# Nanobody design against a YqgF/RNase H-like domain-containing protein

The target was a YqgF/RNase H-like domain-containing protein from Mesangiospermae.

Target sequence: MKYVRPLMLFRDLTKRDALEHGRLLGLDVGDKYVGLAVSDPDNKIACPLSVLLRKKTTMDLMAQDFQKMISEFSLAGFIVGYPFDRLRNNPDAMQVKIFIDDLCKTGKLEGVKYTFWDECFTSKNVELLIKPLNLLPAVSKTIIDKFAAVGILQGYLDYFNRRPELGET

Starting nanobody, numbered sequentially along the chain: DVQLVESGGGLVQAGGSLRLSCAASGFTVYTSVMYWGRQAPGKGREWVSGIFAFGGEPAYASSVKGRFTISRDNAKNTLYLQMNNLKPEDTALYYCAKFSLDASVSDYWGQGTQVTVSS

Here is the predicted structure of the unmutated complex.
């Protein structure tokens, strides 16, 4: 896997051919679970995709599932939630980097681009943007609390889509 | 073509059980976000249960949690809803759905299967 800066990944999206639009995968890396979100084809809306069990003994199987996601959605890169609390040696940040390193060690995700994005967002913004749960507001609220990955990815998409000048070289 | 065909509905007494099936074609259930919804007469549609793509954790509405179980058989490309301890208020048209990961495209759903729970 290859780290790229948030802006560089966004610029890669805006320069792809009209016939092949890359989508993005948002990751909320927790101790027990990895929450997943995928952008819509226009890279405007983050959609909930999955919540996977995190085990060191199953990292190879998880990497195979990421390969399937890359093929299924034509992913251009991963937006990985990161706890930017301004501490240099944050243990929570270390666990996210350990997860990425474990994925890299599988050898199955070579050349896959990823970046880090701030985990801070409001549940109200996530609630307004979670499409599949609009049927019942109370259910939507419960699901939002479990899908931090949607908030991470939506925050990235909102930041760069509101600033189209940043996509220019 | 995306097609969803529900079956397994019927008339059952309160406290009874039913298993609904949803045969999917034109897409892969494993790589999709799938859910069950229901619509009782004179009421709006209600989300019942969902299952995430790629072996993700299931989720349930509070009104059915502990009584209903969503599952899938990837080899048969089929989604299931096991409904136990049925109540008269569970009476509805039950439909399975594929969540659209494209904001410009509506979710796909089948025509549904009727579940009627007598008191």
């Amino acid at each position: 896997m290859k780290y790229v800066r948030p802006l560089m990944l966004f610029r890669d999206l805006t320069k792809r051919d009209a016939l092949e639009h890359g989508r993005l995968l948002g990751l909320d890396v927790g101790d027990k679970y990895v929450g997943l979100a995928v952008s819509d084809p226009d890279n405007k809306i983050a959609c909930p995709l999955s919540v996977l069990l995190r085990k060191k003994t199953t990292m190879d199987l998880m990497a195979q599932d990421f390969q399937k996601m890359i093929s299924e959605f034509s992913l251009a890169g991963f937006i990985v939630g990161y706890p930017f609390d301004r501490l240099r040696n944050n243990p929570d940040a270390m666990q996210v980097k350990i997860f990425i390193d474990d994925l890299c060690k599988t050898g199955k995700l070579e050349g896959v681009k990823y970046t880090f994005w701030d985990e801070c967002f409001t549940s109200k913004n996530v609630e307004l943007l979670i499409k599949p749960l609009n049927l019942l507001p109370a259910v939507s609220k419960t699901i939002i609390d479990k899908f931090a990955a949607v908030g991470i990815l939506q925050g990235y998409l909102d930041y760069f889509n509101r600033r189209p000048e940043l996509g220019e070289t | 073509d995306v097609q969803l065909v529900e079956s397994g509905g019927g008339l059952v007494q309160a406290g009874g059980s039913l298993r609904l099936s949803c045969a999917a074609s034109g897409f892969t259930v494993y790589t999709s976000v799938m859910y069950w919804g229901r619509q009782a007469p004179g009421k709006g549609r209600e989300w019942v249960s969902g299952i995430f793509a790629f072996g993700g954790e299931p989720a349930y509405a509070s009104s059915v949690k502990g009584r209903f179980t969503i599952s899938r058989d990837n080899a048969k490309n089929t989604l299931y809803l096991q409904m136990n301890n049925l109540k008269p208020e569970d009476t509805a048209l039950y439909y399975c759905a594929k969540f659209s990961l494209d904001a410009s495209v509506s979710d796909y759903w089948g025509q549904g299967t009727q579940v009627t729970v007598s008191s």

All structures and binding changes described here were computational predictions, not measurements.

Candidate 1. E57F+F99R replaced the binder's Glu57 in CDR2, which touched target Tyr33 and shared a backbone hydrogen bond with Val51, and its Phe99 in CDR3, which lay against target Pro48 and Pro132. With these edits made, the binder was predicted to bind better. Phe57 rested on target Val51, Arg99 reached target Leu135, and binder Tyr30 settled against target Asp65. Added nonpolar contact may have helped, but neither edit was tested alone. This candidate became the template.

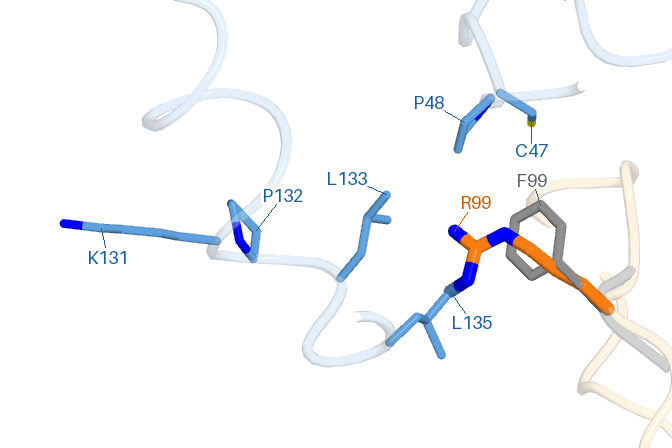
F99R near target Pro48, Pro132 and Leu135, with the old side chain in gray, the new one in orange and target residues in blue. Dashes in these pictures mark polar contacts in a single prediction; the discussion ignores those that don't recur across predictions.

Candidate 2. Y30K+D107F changed the binder's Tyr30 in CDR1, which touched and hydrogen-bonded to target Asp65, and its Asp107 in CDR3, which had no consistent target contact. Engineered into the template, the pair greatly loosened predicted binding. The binder could not be placed reliably on the target. Losing the tyrosine's contacts was a plausible cause, though D107F could also have contributed. The template was kept.

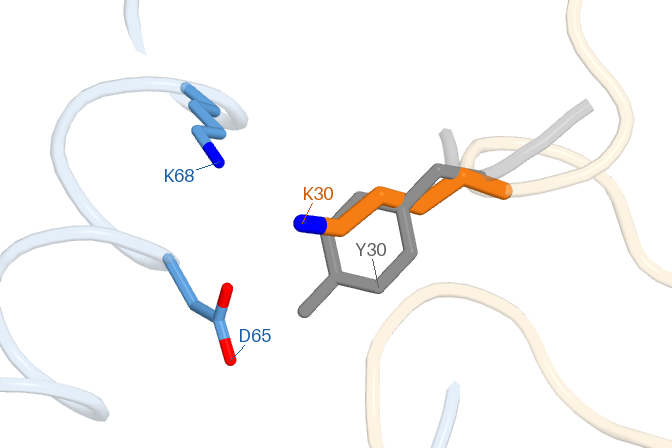
Y30K near target Asp65 and Lys68.

Candidate 3. F57L put leucine in place of the binder ring resting on target Val51. With this edit, the binder was expected to bind about as tightly. Leu57 touched target Tyr33 and Val51 and made a backbone hydrogen bond to the latter, while binder Phe52 gained contact with target Ile143. An aromatic ring therefore seemed dispensable at position 57. The template retained Phe57.

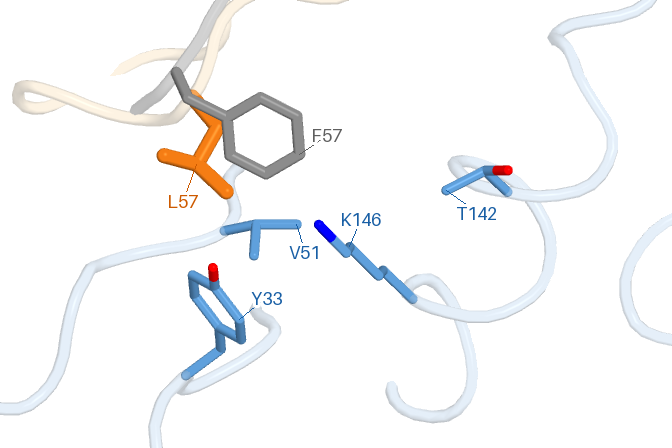
F57L near target Tyr33, Val51 and Lys146.

Candidate 4. T31N+F52Y altered the binder's Thr31 in CDR1, which touched target Glu72, and its Phe52 in CDR2, which lay against target Leu49, Ser50 and Phe147. The resulting binder was a stronger predicted hit than the template. Asn31 kept the Glu72 contact and added a hydrogen bond to it. Tyr52 still met target Leu49 and Ser50 but exchanged Phe147 for Val51 and Leu136. An amide is a good partner for a carboxylate, which may explain the gain, although the edits were not separated. Both entered the template.

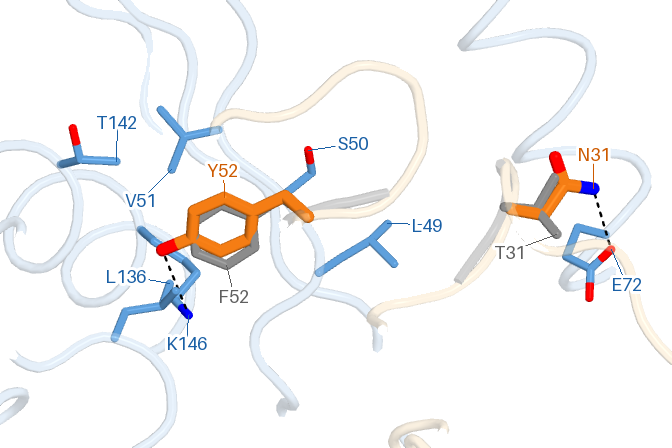
T31N+F52Y near target Leu49, Ser50, Val51, Glu72 and Leu136.

Candidate 5. F54Y added a hydroxyl to the binder's Phe54 in CDR2, which sat among target Leu49, Asp65, Lys68, Met69 and Phe73. As a variant of the template, F54Y was modelled as a stronger binder. Tyr54 touched the same residues, so the contacts alone did not explain the gain. Tyrosine may suit a site that mixes hydrophobic and charged side chains, since it keeps the ring and adds a polar tip. The edit was carried forward.

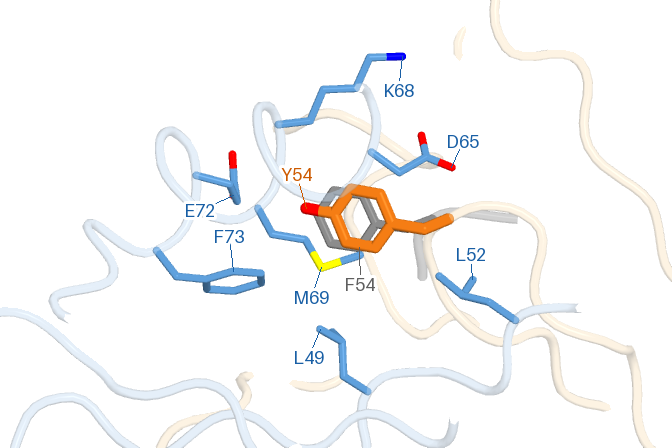
F54Y among target Leu49, Asp65, Lys68, Met69 and Phe73.

Candidate 6. Y54F+D102S removed that hydroxyl and replaced the binder's Asp102 in CDR3, which touched target Pro41 and lay near the like charge of target Asp40. Relative to the template, the pair made a poorer predicted binder. Phe54 kept the ring's contacts, Ser102 only grazed target Asp40, Pro41 and Cys47, and binder Tyr30 lost a contact with target Lys68. Undoing F54Y probably contributed, and any relief of charge repulsion was apparently too small to compensate. Neither edit was kept.

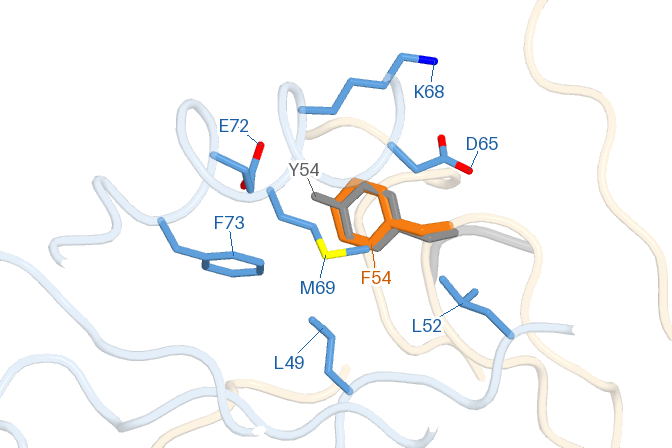
Y54F among target Leu49, Asp65, Lys68, Met69 and Phe73.

Candidate 7. F57I replaced the binder's Phe57, which in the current template touched target Val51, Ile143 and Lys146. With this edit made, the binder was predicted to bind worse. Ile57 touched only Val51, also forming a backbone hydrogen bond with it, and binder Tyr30 lost contact with target Lys68. Since leucine had been tolerated in an earlier template, isoleucine's branching close to the backbone was a likelier problem than its size. Phe57 stayed.

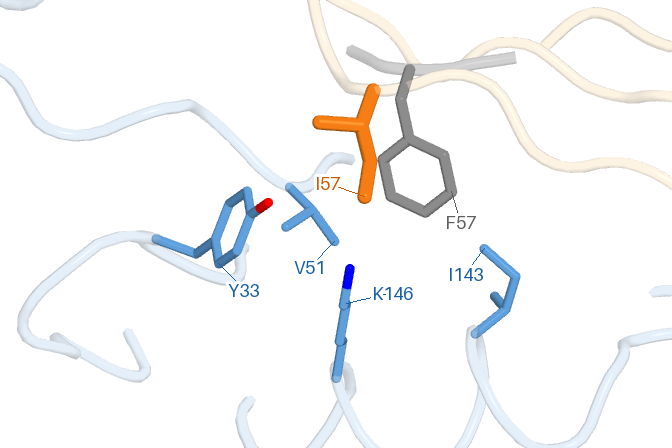
F57I near target Val51, Ile143 and Lys146.

Candidate 8. Y35N shortened the binder's Tyr35 in CDR1, which made no lasting contact with the target. Engineered into the template, it loosened computed binding. Asn35 likewise had no regular partner, while binder Arg99 gained contacts with target Pro48 and Leu133. These contacts did not explain the loss; the tyrosine may have supported the binder's own loops. The edit was dropped.

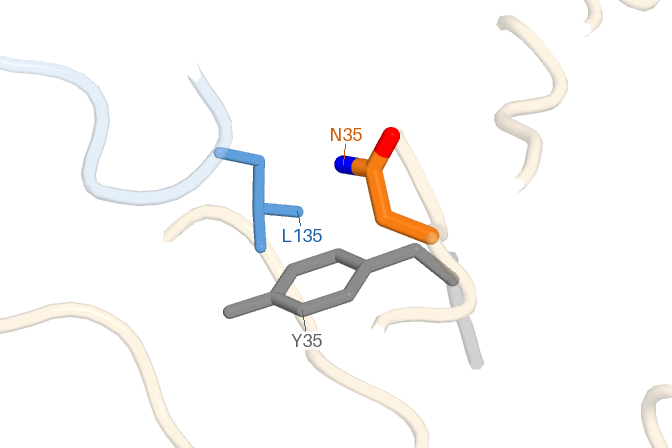
Y35N shown with target Leu135.

Candidate 9. N31V+F57N changed the binder's Asn31, hydrogen-bonded to target Glu72, and its Phe57, which lay against target Val51, Ile143 and Lys146. With this pair, the binder was expected to bind much less tightly. Val31 merely brushed Glu72, and Asn57 scarcely reached Val51 and Lys146. Binder Tyr30 stopped resting against target Asp65 and Lys68, although binder Leu101 gained contact with target Cys47. Losing both a hydrogen-bond donor and a hydrophobic contact probably hurt, in unknown proportions. The template was unchanged.

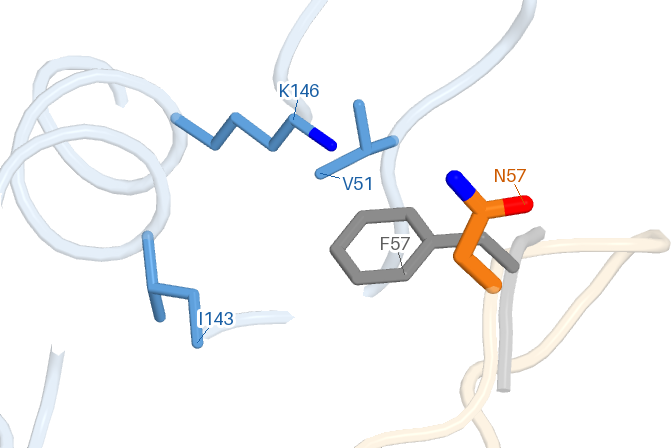
F57N near target Val51, Ile143 and Lys146.

Candidate 10. G56Y added a large side chain at the binder's Gly56 in CDR2, which lightly touched target Ser50 and Val51. This binder was a far weaker predicted hit than the template. Tyr56 found no stable partner, and the binder shifted. Its Asn31 lost the hydrogen bond to target Glu72, and its Tyr52 and Tyr54 left target Ser50 and Phe73, respectively. The loop probably depended on glycine's small size or backbone flexibility. Gly56 was retained.

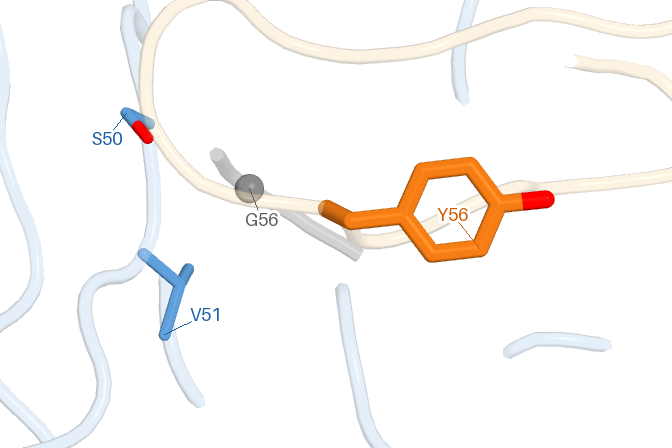
G56Y shown with target Ser50 and Val51.

Candidate 11. N31Y+A53I enlarged the binder's Asn31, the partner of target Glu72, and its Ala53 in CDR2, which touched target Leu49 and hydrogen-bonded through its backbone to target Leu49 and Ser50. Relative to the template, the pair made a much poorer predicted binder. No dependable bound arrangement emerged. Isoleucine may have crowded the close backbone pairing, or tyrosine may have fitted badly beside Glu72. Both edits were discarded.

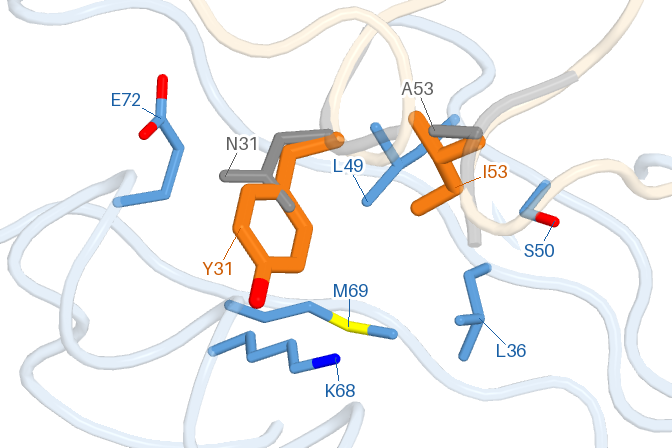
N31Y+A53I laid onto the template's pose, near target Leu49, Ser50 and Glu72.

Candidate 12. Y52D+A53S replaced the binder's Tyr52, by then against target Leu49, Ser50 and Ile143, and its Ala53, bonded to target Leu49 and Ser50. With these edits made, the binder was predicted to bind far worse. Asp52 touched target Ser50, hydrogen-bonded to the Val51 backbone and formed a salt bridge with Lys146, while Ser53 hydrogen-bonded to Leu49 and Ser50. The binder shifted, bringing its Phe57 against target Leu52 and Thr142, and its residues 33, 52 and 53 all lost their packing against target Leu49. The new polar bonds apparently could not replace that hydrophobic cover. The template stood.

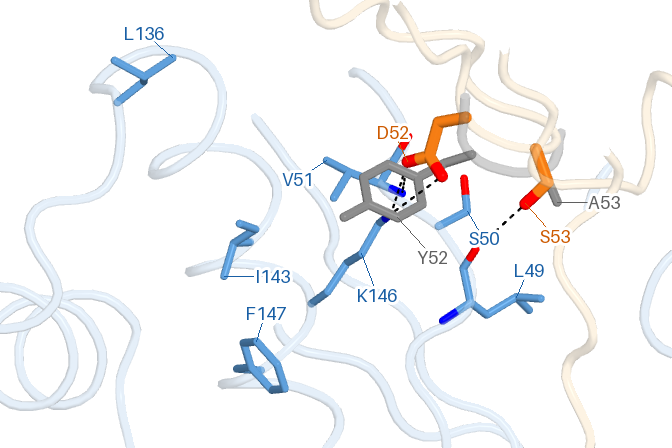
Y52D+A53S near target Leu49, Ser50, Val51 and Lys146.

Candidate 13. F57M put a flexible chain in place of the binder ring that met target Val51, Ile143 and Lys146. Engineered into the template, it roughly preserved predicted binding. Met57 touched target Tyr33, Val51 and Ile130 and made the backbone hydrogen bond with Val51. Like leucine, methionine is hydrophobic and unbranched next to the backbone, which may have let it find comparable contacts. The template kept Phe57.

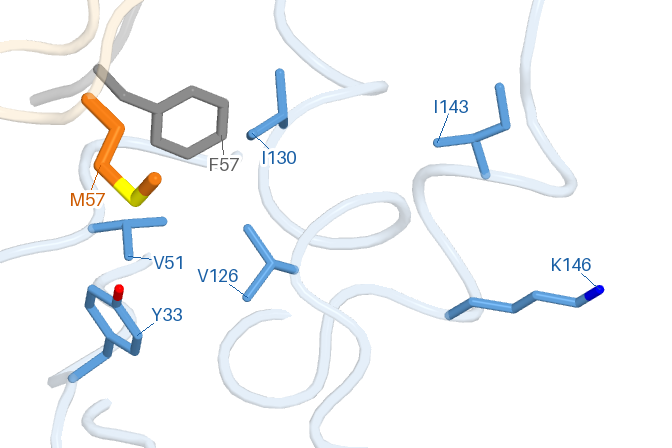
F57M near target Tyr33, Val51, Ile130, Ile143 and Lys146.

Candidate 14. G56L+D102P changed the binder's Gly56, which skimmed target Ser50 and Val51, and its Asp102, which sat against target Pro41 near Asp40. With this pair, the binder was expected to bind much less tightly. Its position on the target was too uncertain to assign contacts. Bulk at position 56 may again have been harmful, though proline could also have distorted CDR3. Neither edit was carried forward.

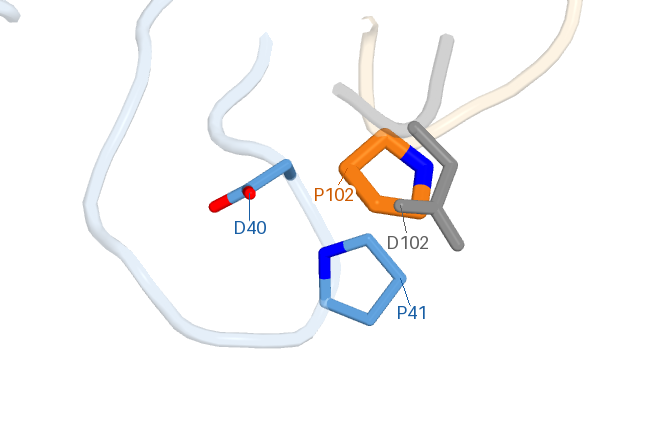
D102P laid onto the template's pose, near target Asp40 and Pro41.

Candidate 15. Y52M+Y54R replaced the binder's Tyr52, against target Leu49, Ser50 and Ile143, and its Tyr54, among target Leu49, Asp65, Lys68, Met69 and Phe73. This binder was a far weaker predicted hit than the template. It yielded no trustworthy complex. Removing both rings from around Leu49 was a likely cause, and arginine may have been unfavorable beside Lys68, but the effects could not be separated. The template was kept.

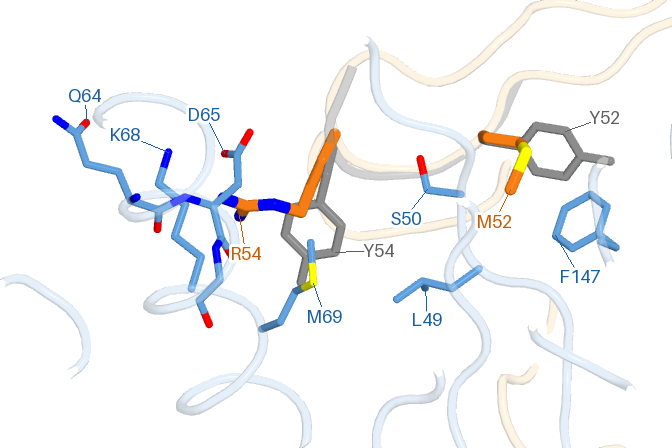
Y52M+Y54R laid onto the template's pose, near target Leu49, Ser50, Asp65, Lys68 and Met69.

The best design was candidate 5, carrying T31N+F52Y+F54Y+E57F+F99R. It was predicted to bind far better than the starting nanobody, and its interface was modelled with confidence.

Final sequence: DVQLVESGGGLVQAGGSLRLSCAASGFTVYNSVMYWGRQAPGKGREWVSGIYAYGGFPAYASSVKGRFTISRDNAKNTLYLQMNNLKPEDTALYYCAKRSLDASVSDYWGQGTQVTVSS

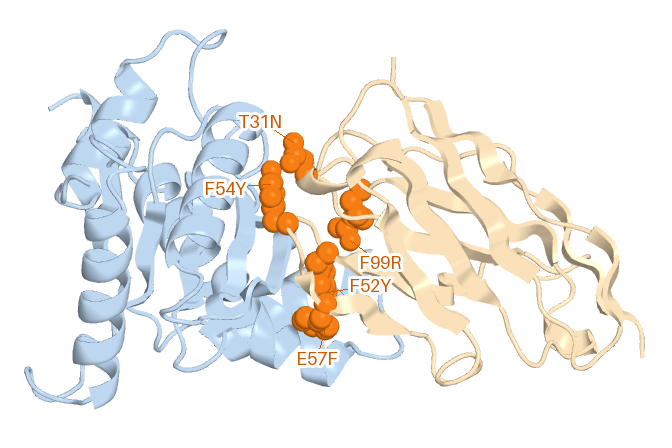
The final complex, with the target in pale blue, the binder in pale orange and side chains that differ from the start as orange spheres.

Overall, the predictions favored an interface built around CDR2 and target Leu49, Ser50 and Val51. On the binder, this meant aromatic rings at 52 and 54 (preferably tyrosine at 54), a small alanine at 53 pairing with the target backbone, and glycine at 56. Position 57 suited hydrophobic phenylalanine, leucine or methionine. In CDR1, the favored design paired Tyr30 and Asn31 with the acidic target residues Asp65 and Glu72 through hydrogen bonds, and kept Tyr35 despite its lack of steady target contact. Binder Trp47 and Arg99 covered target Leu135, and binder Leu101 met target Arg23, Val38 and Phe73, though their individual contributions were untested. The predictions disfavored bulk at 56, isoleucine at 57 and asparagine at 35. On the less certain evidence of paired edits, they also disfavored enlarging residue 53, replacing the CDR1 hydrogen-bonding residues, and trading hydrophobic cover of target Leu49 for charged side chains.